Student: The target is the DUF7691 domain-containing protein from Kitasatospora, and the binder is a 66-residue minibinder.
Target sequence: MSTSIEHSTGDWAEVLPLFGAGEEPPDRLRPRIDRARDAARRRYSGSGLPLPVPEALEHLIAGHTDSTAEYAGNSYQRALQLLVAECGSDTNTFATFSSPESLYRGLDEQLSAAGVPAELLPCAYLFGGPPEQFPDIPRSVDGYPALGHLPTARAGAVAAAYRAAQDRVDPAYRYELDRLTTLLELEDQSWVSYREDESYPRLTLFFYLG
Starting binder: SYDPFRKFRGNFLFLEYLMKEYGLTAAEIVKVLKDIYDSGVEFEDKEEFMEYLEERAREFAEEKGR

Predicted starting complex, target first:
């Protein structure tokens, strides 16, 4: 098992001010930035990447992603994950796979054949990158680490589409389809009471790959 | 203190375990979480909350005849 998928839910707009917050960030942002710095040092000081993750995090906070270091995108993506993780619920493990792309590409094919629209397919949100409002962060060389996302408001409809299609999916995929669908049902149910909150249209289920 | 309704709801593996162990739907396990939140009980850490949540999930399932 070599690739984890973790998840959290948060308001994507809370992440935006952290990009380019600068040396003197507003008091409201400082605790989040400091926790991200602490996490970068604790978790990734020994990563061996030419651009250390703590340094990549400082680049994001300063508002740039212009390092020419080999594998700089891997460091920037890890730093991005750390910033997003400070702006929502706890991060928790969903699953660990040897090849999540192979699994979810297979699920995409099954669900597409069963009539699920392309925009609702697993790869569209798991591997679709961060919200469009985020700055363009250089990608990892080998695809990991990475960030995926799905608007919380869409989770229920996606889950319903999968439930409607599940009997037409190959039995070999049904266990993993059921787990993904359950995650989406829990997401929908957990946040349905917040539909009137002004942040609700921005609530986002984030997926942390790798 | 730990605010479980805001922070915990993303712990998929534990919630999945409870759903399967006690025969609860996603809506039912979320209702258990909300009832705990509404009760005003406070927790020192995540582990204390998880033990309490499992006990409440078991009780909920027993009340439903499961």
């Amino acid at each position: 098992m070599s690739t984890s998928i973790e998840h959290s839910t948060g308001d994507w707009a809370e992440v935006l001010p952290l990009f380019g917050a600068g040396e003197e960030p507003p008091d409201r942002l400082r605790p989040r930035i400091d926790r991200a710095r602490d996490a970068a040092r604790r978790r990734y000081s020994g990563s061996g990447l030419p651009l250390p993750v703590p340094e990549a995090l400082e680049h994001l906070i300063a508002g740039h992603t212009d390092s020419t270091a080999e594998y700089a995108g891997n460091s920037y993506q890890r730093a991005l994950q750390l910033l997003v993780a400070e702006c929502g619920s706890d991060t928790n493990t969903f699953a660990t796979f040897s090849s999540p792309e192979s699994l979810y590409r297979g699920l995409d094919e099954q669900l597409s054949a069963a009539g699920v629209p392309a925009e609702l397919l697993p790869c569209a949100y798991l591997f679709g990158g961060p919200p469009e409002q985020f700055p363009d962060i250089p990608r990892s060389v080998d695809g990991y680490p990475a960030l995926g996302h799905l608007p919380t408001a869409r989770a229920g409809a996606v889950a319903a589409a999968y439930r409607a299609a599940q009997d037409r999916v190959d039995p070999a995929y049904r266990y993993e389809l059921d787990r993904l669908t359950t995650l989406l049902e829990l997401e929908d149910q957990s946040w349905v009471s917040y539909r009137e909150d002004e942040s609700y249209p921005r609530l986002t289920l984030f997926f942390y790959l790798g | 203190s730990y605010d479980p309704f805001r922070k915990f709801r993303g712990n998929f593996l534990f919630l999945e375990y409870l759903m399967k162990e006690y025969g609860l739907t996603a809506a039912e396990i979320v209702k258990v979480l909300k009832d705990i939140y509404d009760s005003g009980v406070e927790f020192e850490d995540k582990e204390e909350f998880m033990e309490y949540l499992e006990e409440r999930a078991r009780e909920f399932a027993e009340e439903k005849g499961r």
How does the starting design sit?

Tutor: In the model, its second helix lies against a long target helix. Binder Phe12 packs on target Phe94, Arg179, Thr182, Leu183 and Leu186, while Leu15 and Met19 also reach Leu186. The loop before that helix, residues 9 to 11, runs past target Asn92 and Ser190. Lys7, on helix 1, meets target Gly88, Ser89 and Asp90, and helix 3 adds Ala26, Ala27 and Val30 along the target helix. Every structure here is computed, and every change in binding is predicted, not measured.

Student: Loop residue Asn11 hydrogen-bonds to target Asn92 and packs on it. Tell me if p.Asn11Asp compromises predicted binding.

Tutor: It doesn't; predicted binding is about the same, so Asn11 stays. Asp11 still packs on Asn92 but loses the hydrogen bond, which suggests that this bond alone counts for little.

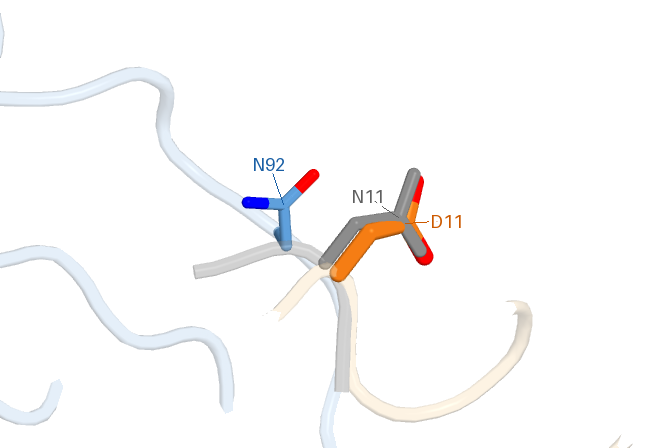
p.Asn11Asp beside target Asn92, with the old side chain in gray, the new one in orange and the target's residue in blue. Here and below, any dashes link polar atoms that lie close in one sampled model; the text counts only contacts that most of the models share.

Student: Next is a double mutant, p.Phe12Trp with p.Ala27His. Phe12 has the five contacts you listed, and Ala27 packs on target Gln189. I would like to ask, if you don't mind, whether this pair is bad news for the predicted binding of the binder.

Tutor: Yes, it's bad news: the prediction is worse, and the running best stands. Trp12 keeps only Phe94 and Thr182, His27 still packs on Gln189, and binder Met19 loses Thr182. Trp may be too large for the space Phe fills, though the pair doesn't separate the two effects.

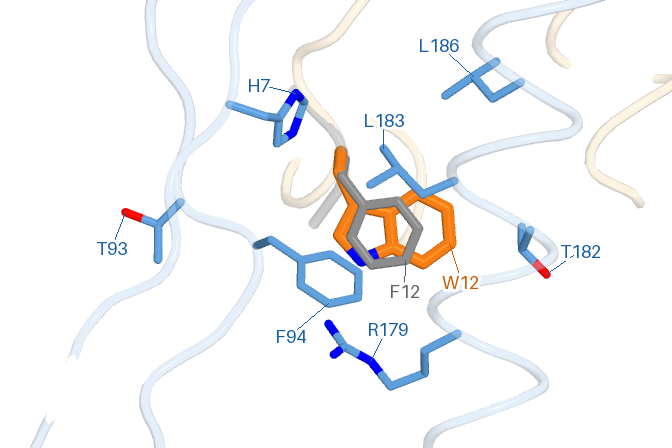
p.Phe12Trp among target residues including Phe94, Arg179, Thr182, Leu183 and Leu186.

Student: Is predicted binding to the target preserved, improved, or reduced following p.Phe12Gln alone, at that same helix 2 position?

Tutor: Reduced, so Phe12 remains. Gln12 packs on target Phe94 and Leu183, and its side chain hydrogen-bonds to the backbone of Arg179, but Thr182 and Leu186 are lost. A polar side chain probably suits these largely greasy surroundings poorly.

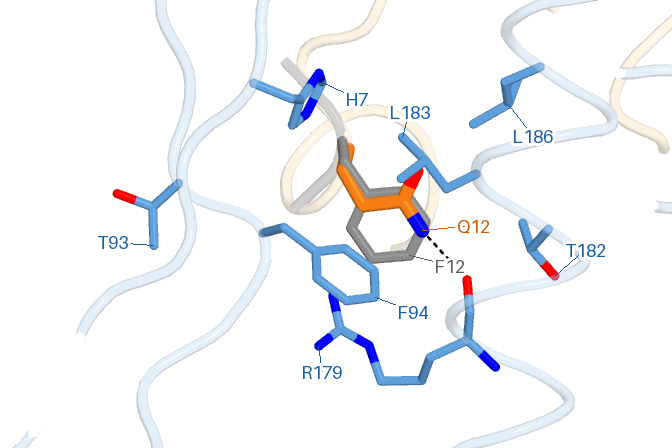
p.Phe12Gln among target residues including Phe94, Arg179, Thr182, Leu183 and Leu186.

Student: Now p.Asn11His comes with p.Phe12Ile, replacing the Asn92 contact residue and the Phe that packs on five target residues. Identify the impact of the two substitutions on the predicted binding strength of this binder.

Tutor: Predicted binding strength decreases, and neither is kept. His11 retains both the hydrogen bond and the packing on Asn92. Ile12 touches target His7, Leu183 and Leu186 but misses Phe94, Arg179 and Thr182, while binder Glu16 gains Thr182. Ile's smaller, non-aromatic side chain may fill the site less well, but the pair leaves that unproven.

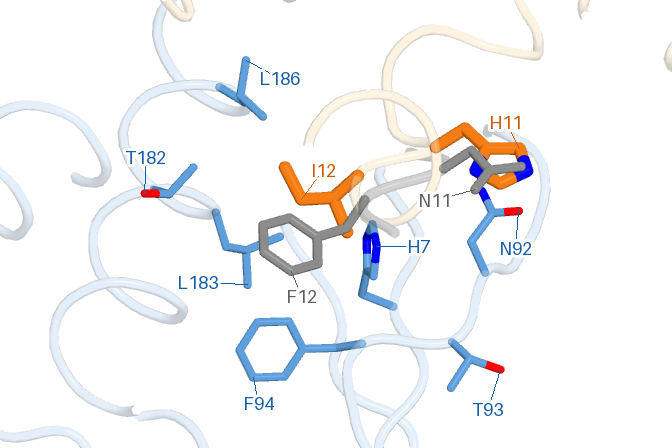
p.Asn11His and p.Phe12Ile near target His7, Asn92, Phe94, Thr182, Leu183 and Leu186.

Student: Loop residue Arg9 hydrogen-bonds through its side chain to the backbone of target Ser190 and packs on Ser190, Trp191 and Tyr194. Tell me if p.Arg9Ser, together with p.Phe12Trp, compromises predicted binding.

Tutor: Yes, predicted binding is compromised, and the running best is unchanged. Ser9 hydrogen-bonds to target Thr9 and Glu187 instead, giving up all of Arg9's contacts. Trp12 keeps four of Phe12's five, losing Leu183. Ser is perhaps too short to replace Arg, but Trp12 could equally be at fault.

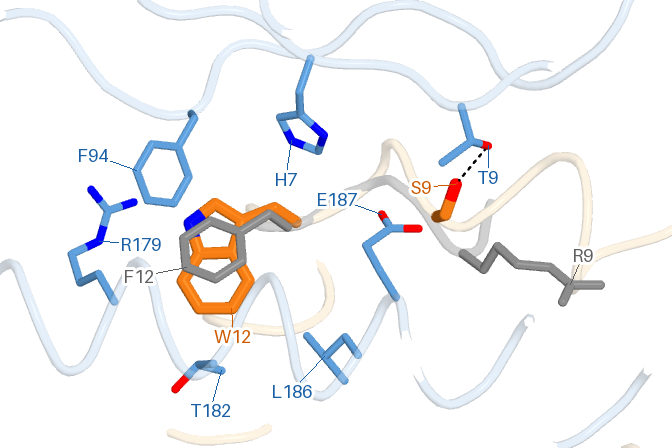
p.Arg9Ser and p.Phe12Trp near target Thr9, Phe94, Arg179, Thr182, Leu186 and Glu187.

Student: In the next mutant, p.Lys7Arg joins p.Tyr37Arg. Lys7's side chain hydrogen-bonds to the backbone of target Gly88 and packs on Ser89 and Asp90, and its backbone pairs with that of Asp90. Tyr37, on helix 3, has no steady contact. I would like to ask whether this is bad news for predicted binding.

Tutor: No, it's good news: the prediction is better, and both substitutions join the running best. Arg7 forms a salt bridge with target Asp90 and keeps the backbone bond, despite sitting near target Arg43, a like charge. Arg37 only grazes Ser193. Binder Arg6 now hydrogen-bonds to the backbone of Ala85 and packs on Gly88. The salt bridge is a plausible contributor, but the pair shares the credit.

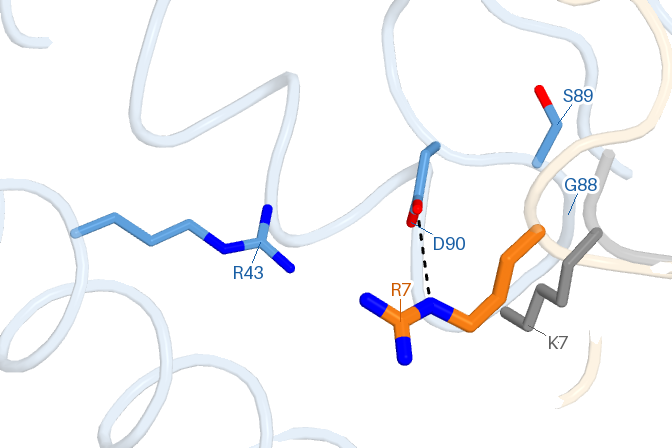
p.Lys7Arg near target Arg43, Gly88, Ser89 and Asp90.

Student: Is predicted binding preserved, improved, or reduced following p.Arg7Ala with p.Gly10Val? Arg7 holds Asp90, and Gly10's backbone hydrogen-bonds to target His7.

Tutor: Reduced, so Arg7 and Gly10 stay. Ala7 has no steady contact, and Val10 merely brushes Asn92, without the backbone bond to His7. Arg6 and Arg9 lose contacts too. Ala has no charge to offer Asp90, a likely handicap, though Val10's share is unknown.

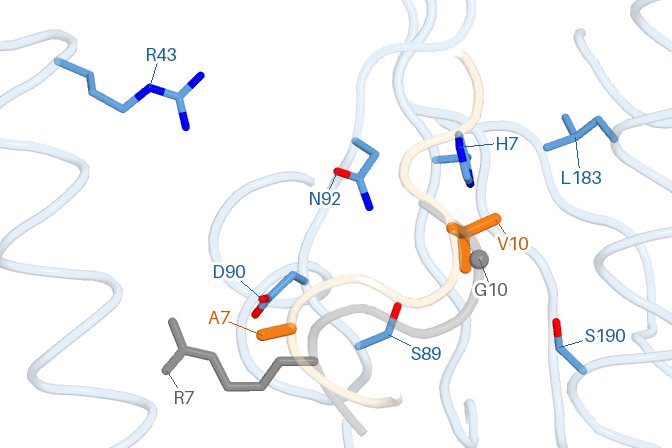
p.Arg7Ala and p.Gly10Val near target His7, Arg43, Ser89, Asp90 and Asn92.

Student: Identify the impact of p.Arg7Lys plus p.Arg37Ala on predicted binding strength. Arg7 has its salt bridge with Asp90, and Arg37 scarcely reaches Ser193.

Tutor: Predicted binding strength is essentially unaffected, and the running best keeps both Arg residues. Lys7 also forms a salt bridge with Asp90, and its side chain hydrogen-bonds to the backbones of Ala85 and Gly88. Ala37 has no steady contact. Lys and Arg share a positive charge, which may be what matters at position 7. The earlier gain therefore can't be pinned on Arg7.

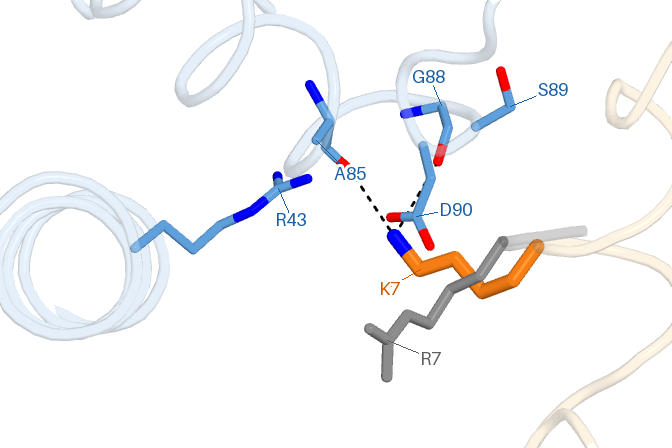
p.Arg7Lys near target Arg43, Ala85, Gly88, Ser89 and Asp90.

Student: Tell me if p.Arg9Asp, on its own, compromises predicted binding. Arg9 still reaches Ser190, Trp191 and Tyr194.

Tutor: Yes, predicted binding is compromised, and Arg9 stays. Asp9 packs only on target Trp191. Its shorter side chain probably can't cover what Arg covers.

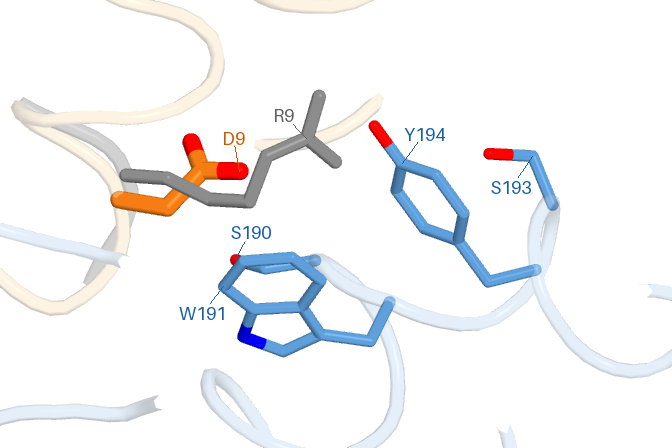
p.Arg9Asp near target Ser190, Trp191, Ser193 and Tyr194.

Student: Back on helix 2, I would like to ask whether p.Phe12Tyr is bad news for predicted binding, given Phe12's five contacts.

Tutor: Yes, very bad news: the prediction is far worse, and Phe12 stays. Yet Tyr12 keeps all five contacts and adds target His7. Arg6 does lose its contacts with Gly88, but the contacts don't account for so large a drop. Tyr's added polar hydroxyl may be unwelcome here, which is only a tentative inference.

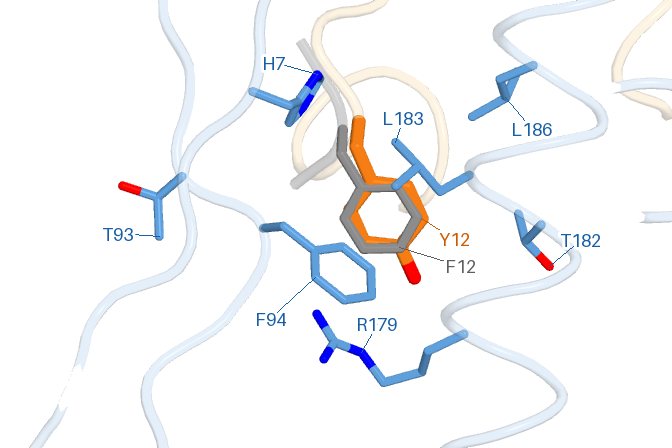
p.Phe12Tyr near target His7, Phe94, Arg179, Thr182, Leu183 and Leu186.

Student: Is predicted binding preserved, improved, or reduced following p.Phe12Ala with p.Leu15Lys? Leu15 packs on target Leu186, just as Phe12 does.

Tutor: Greatly reduced, and neither is kept. Ala12 makes only faint contact with His7, Leu183 and Leu186. Lys15 swaps Leu186 for a hydrogen bond to Ser190. New contacts appear elsewhere, including a salt bridge from binder Lys46 to Asp90, but they don't rescue the prediction. Ala is probably too small to fill Phe's place; Lys15's part can't be separated.

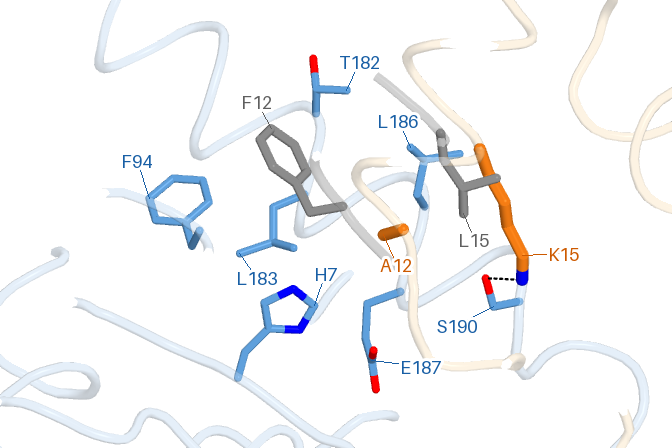
p.Phe12Ala and p.Leu15Lys near target His7, Thr182, Leu183, Leu186 and Ser190.

Student: Identify the impact of p.Gly10His and p.Lys31Arg on predicted binding strength. Gly10 offers only its backbone bond to His7, and Lys31, on helix 3, has no steady contact.

Tutor: Predicted binding strength increases, and both enter the running best. His10 hydrogen-bonds to target Thr9 and Glu187 and packs on them, while its backbone bonds to His7 and Asn92. Arg31 still touches nothing steadily, and Arg9 loses some contacts. A polar side chain where Gly had none is a likely help, though the pair was not split.

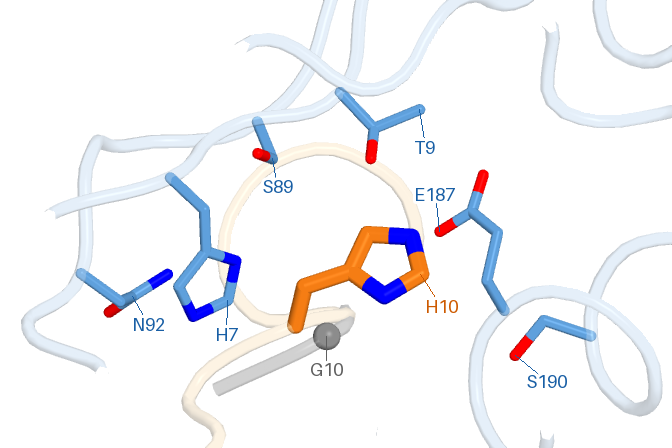
p.Gly10His near target His7, Thr9, Ser89, Asn92, Glu187 and Ser190.

Student: Tell me if p.Ala26Trp compromises predicted binding. Ala26, on helix 3, packs on target Glu185 and Leu186.

Tutor: Yes, severely, and Ala26 stays. Trp26 packs on Thr182 and Leu186, but binder Leu15 loses Leu186 and Met19 loses Thr182. So bulky a side chain probably pushes its neighbors off the target helix.

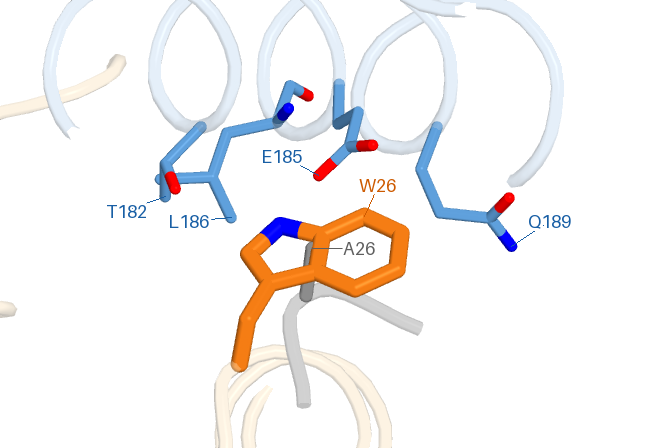
p.Ala26Trp near target Thr182, Glu185, Leu186 and Gln189.

Student: I would like to ask whether p.Arg7Tyr with p.Leu33Lys is bad news for predicted binding. Arg7 holds Asp90, and Leu33 lightly touches target Tyr194.

Tutor: Yes, very bad news: the prediction is far worse, and the running best stands. Tyr7 keeps its packing and backbone bond with Asp90 but not the salt bridge, and Arg6 loses Ala85 and Gly88. Lys33 just grazes Ser190. Losing the positive charge opposite Asp90 probably hurts, although Lys33 may contribute.

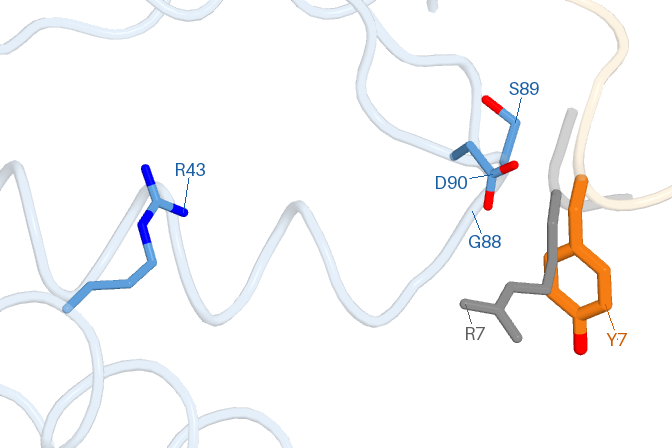
p.Arg7Tyr near target Arg43, Gly88, Ser89 and Asp90.

Student: Is predicted binding preserved, improved, or reduced following p.Ala26Pro with p.Ile29Pro? Both sit on helix 3; Ile29 makes slight contact with Leu186.

Tutor: Reduced, so both original residues stay. Pro26 keeps Glu185 and Leu186, and Pro29 loses its slight touch. The contacts hardly explain the result, but proline tends to disrupt helices, which may be the cost.

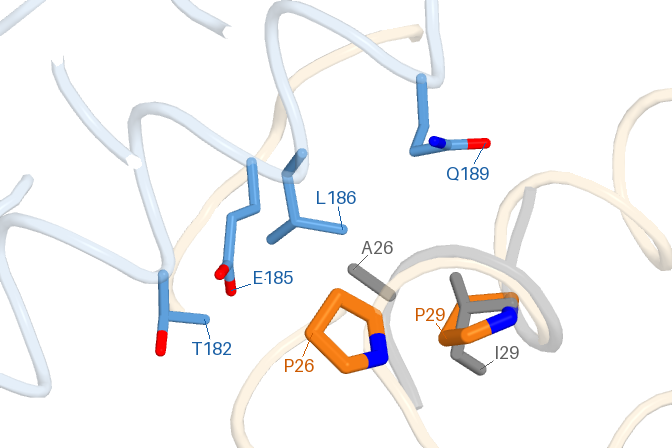
p.Ala26Pro and p.Ile29Pro near target Thr182, Glu185, Leu186 and Gln189.

Student: Identify the impact of p.Asn11Glu on predicted binding strength, with Asn11 still bonded to Asn92.

Tutor: Predicted binding strength decreases, and Asn11 stays. Glu11 packs on Asn92 without the hydrogen bond, while His10 gains one to Trp191. The contacts give no clear cause; Glu's extra length may fit the loop badly.

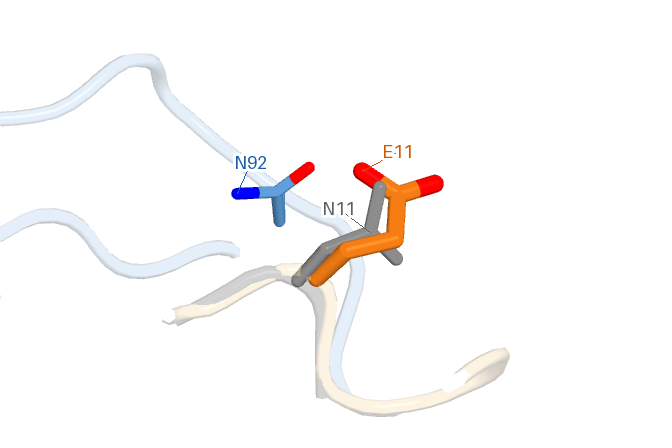
p.Asn11Glu beside target Asn92.

Student: Tell me if p.Asn11Asp compromises predicted binding when made in this running best, which now carries Arg7, His10, Arg31 and Arg37.

Tutor: It doesn't; it strengthens it, and Asp11 is carried forward. Asp11 again packs on Asn92 without the hydrogen bond, but Arg9 gains a backbone bond to Ser89 and packs on Ser190. Asp is shorter than Glu, which may let the loop settle. The same substitution was neutral in the starting design, so its value seems to depend on its surroundings.

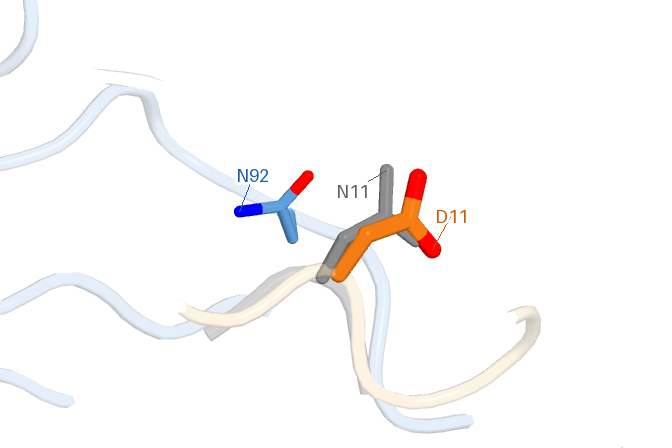
p.Asn11Asp, made in the later background, beside target Asn92.

Student: I would like to ask whether p.Phe5Leu with p.Lys34Arg is bad news for predicted binding. Phe5's backbone bonds to target Arg202; Lys34 packs on Tyr194 and bonds to it through its backbone.

Tutor: No, neither good nor bad: the prediction is about the same, and the running best stays as it is. Leu5 adds contacts with Tyr200, and Arg34's side chain bonds to the backbone of Ser193 while still packing on Tyr194. Each swap keeps the general character, greasy or positive, which may be why little changes.

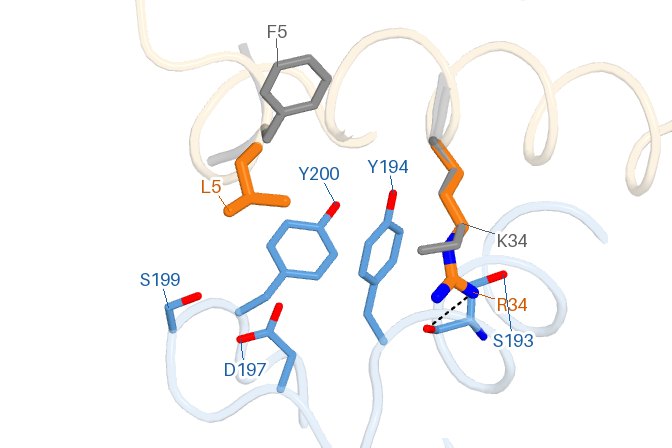
p.Phe5Leu and p.Lys34Arg near target Ser193, Tyr194, Asp197, Ser199 and Tyr200.

Student: Which design is the overall best?

Tutor: The one carrying Arg7, His10, Asp11, Arg31 and Arg37, predicted to bind far better than the start.
Final binder: SYDPFRRFRHDFLFLEYLMKEYGLTAAEIVRVLKDIRDSGVEFEDKEEFMEYLEERAREFAEEKGR

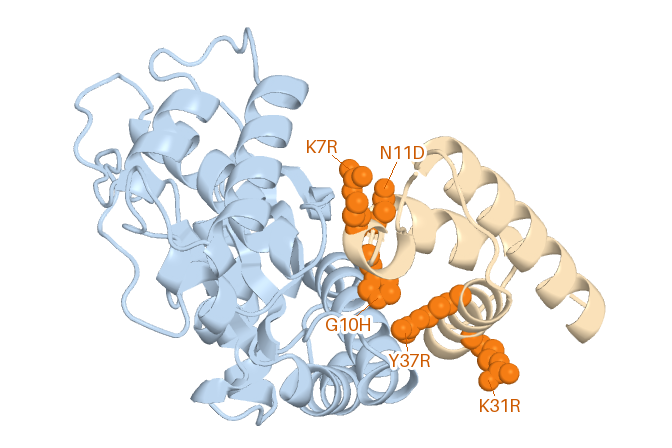
The whole final complex, with the target in pale blue, the binder in pale orange and the side chains that differ from the start as orange spheres.

Student: So what does this target want from a binder?

Tutor: The predictions favor Phe at position 12, against target Phe94, Thr182, Leu183 and Leu186. Gln and Tyr fail there alone, and Trp, Ile and Ala fail in pairs, so avoid added polarity and, more tentatively, the wrong size. Position 7 favors a positive charge facing Asp90, with Lys and Arg seemingly interchangeable. Position 9 favors a long Arg along Ser190 and Tyr194; Asp is worse, and Ser is worse in a pair. His at 10 looks useful near Thr9 and Glu187, though it arrived with Arg31. Position 11 favors short Asp over Glu, at least beside His10. At 26, keep small Ala against the target helix: Trp is far worse, and proline is suspect, though tested only as a pair. Leu15 and Met19 supply further greasy contact with Leu186, and a charge at 15 is a doubtful choice, tried only alongside Ala12.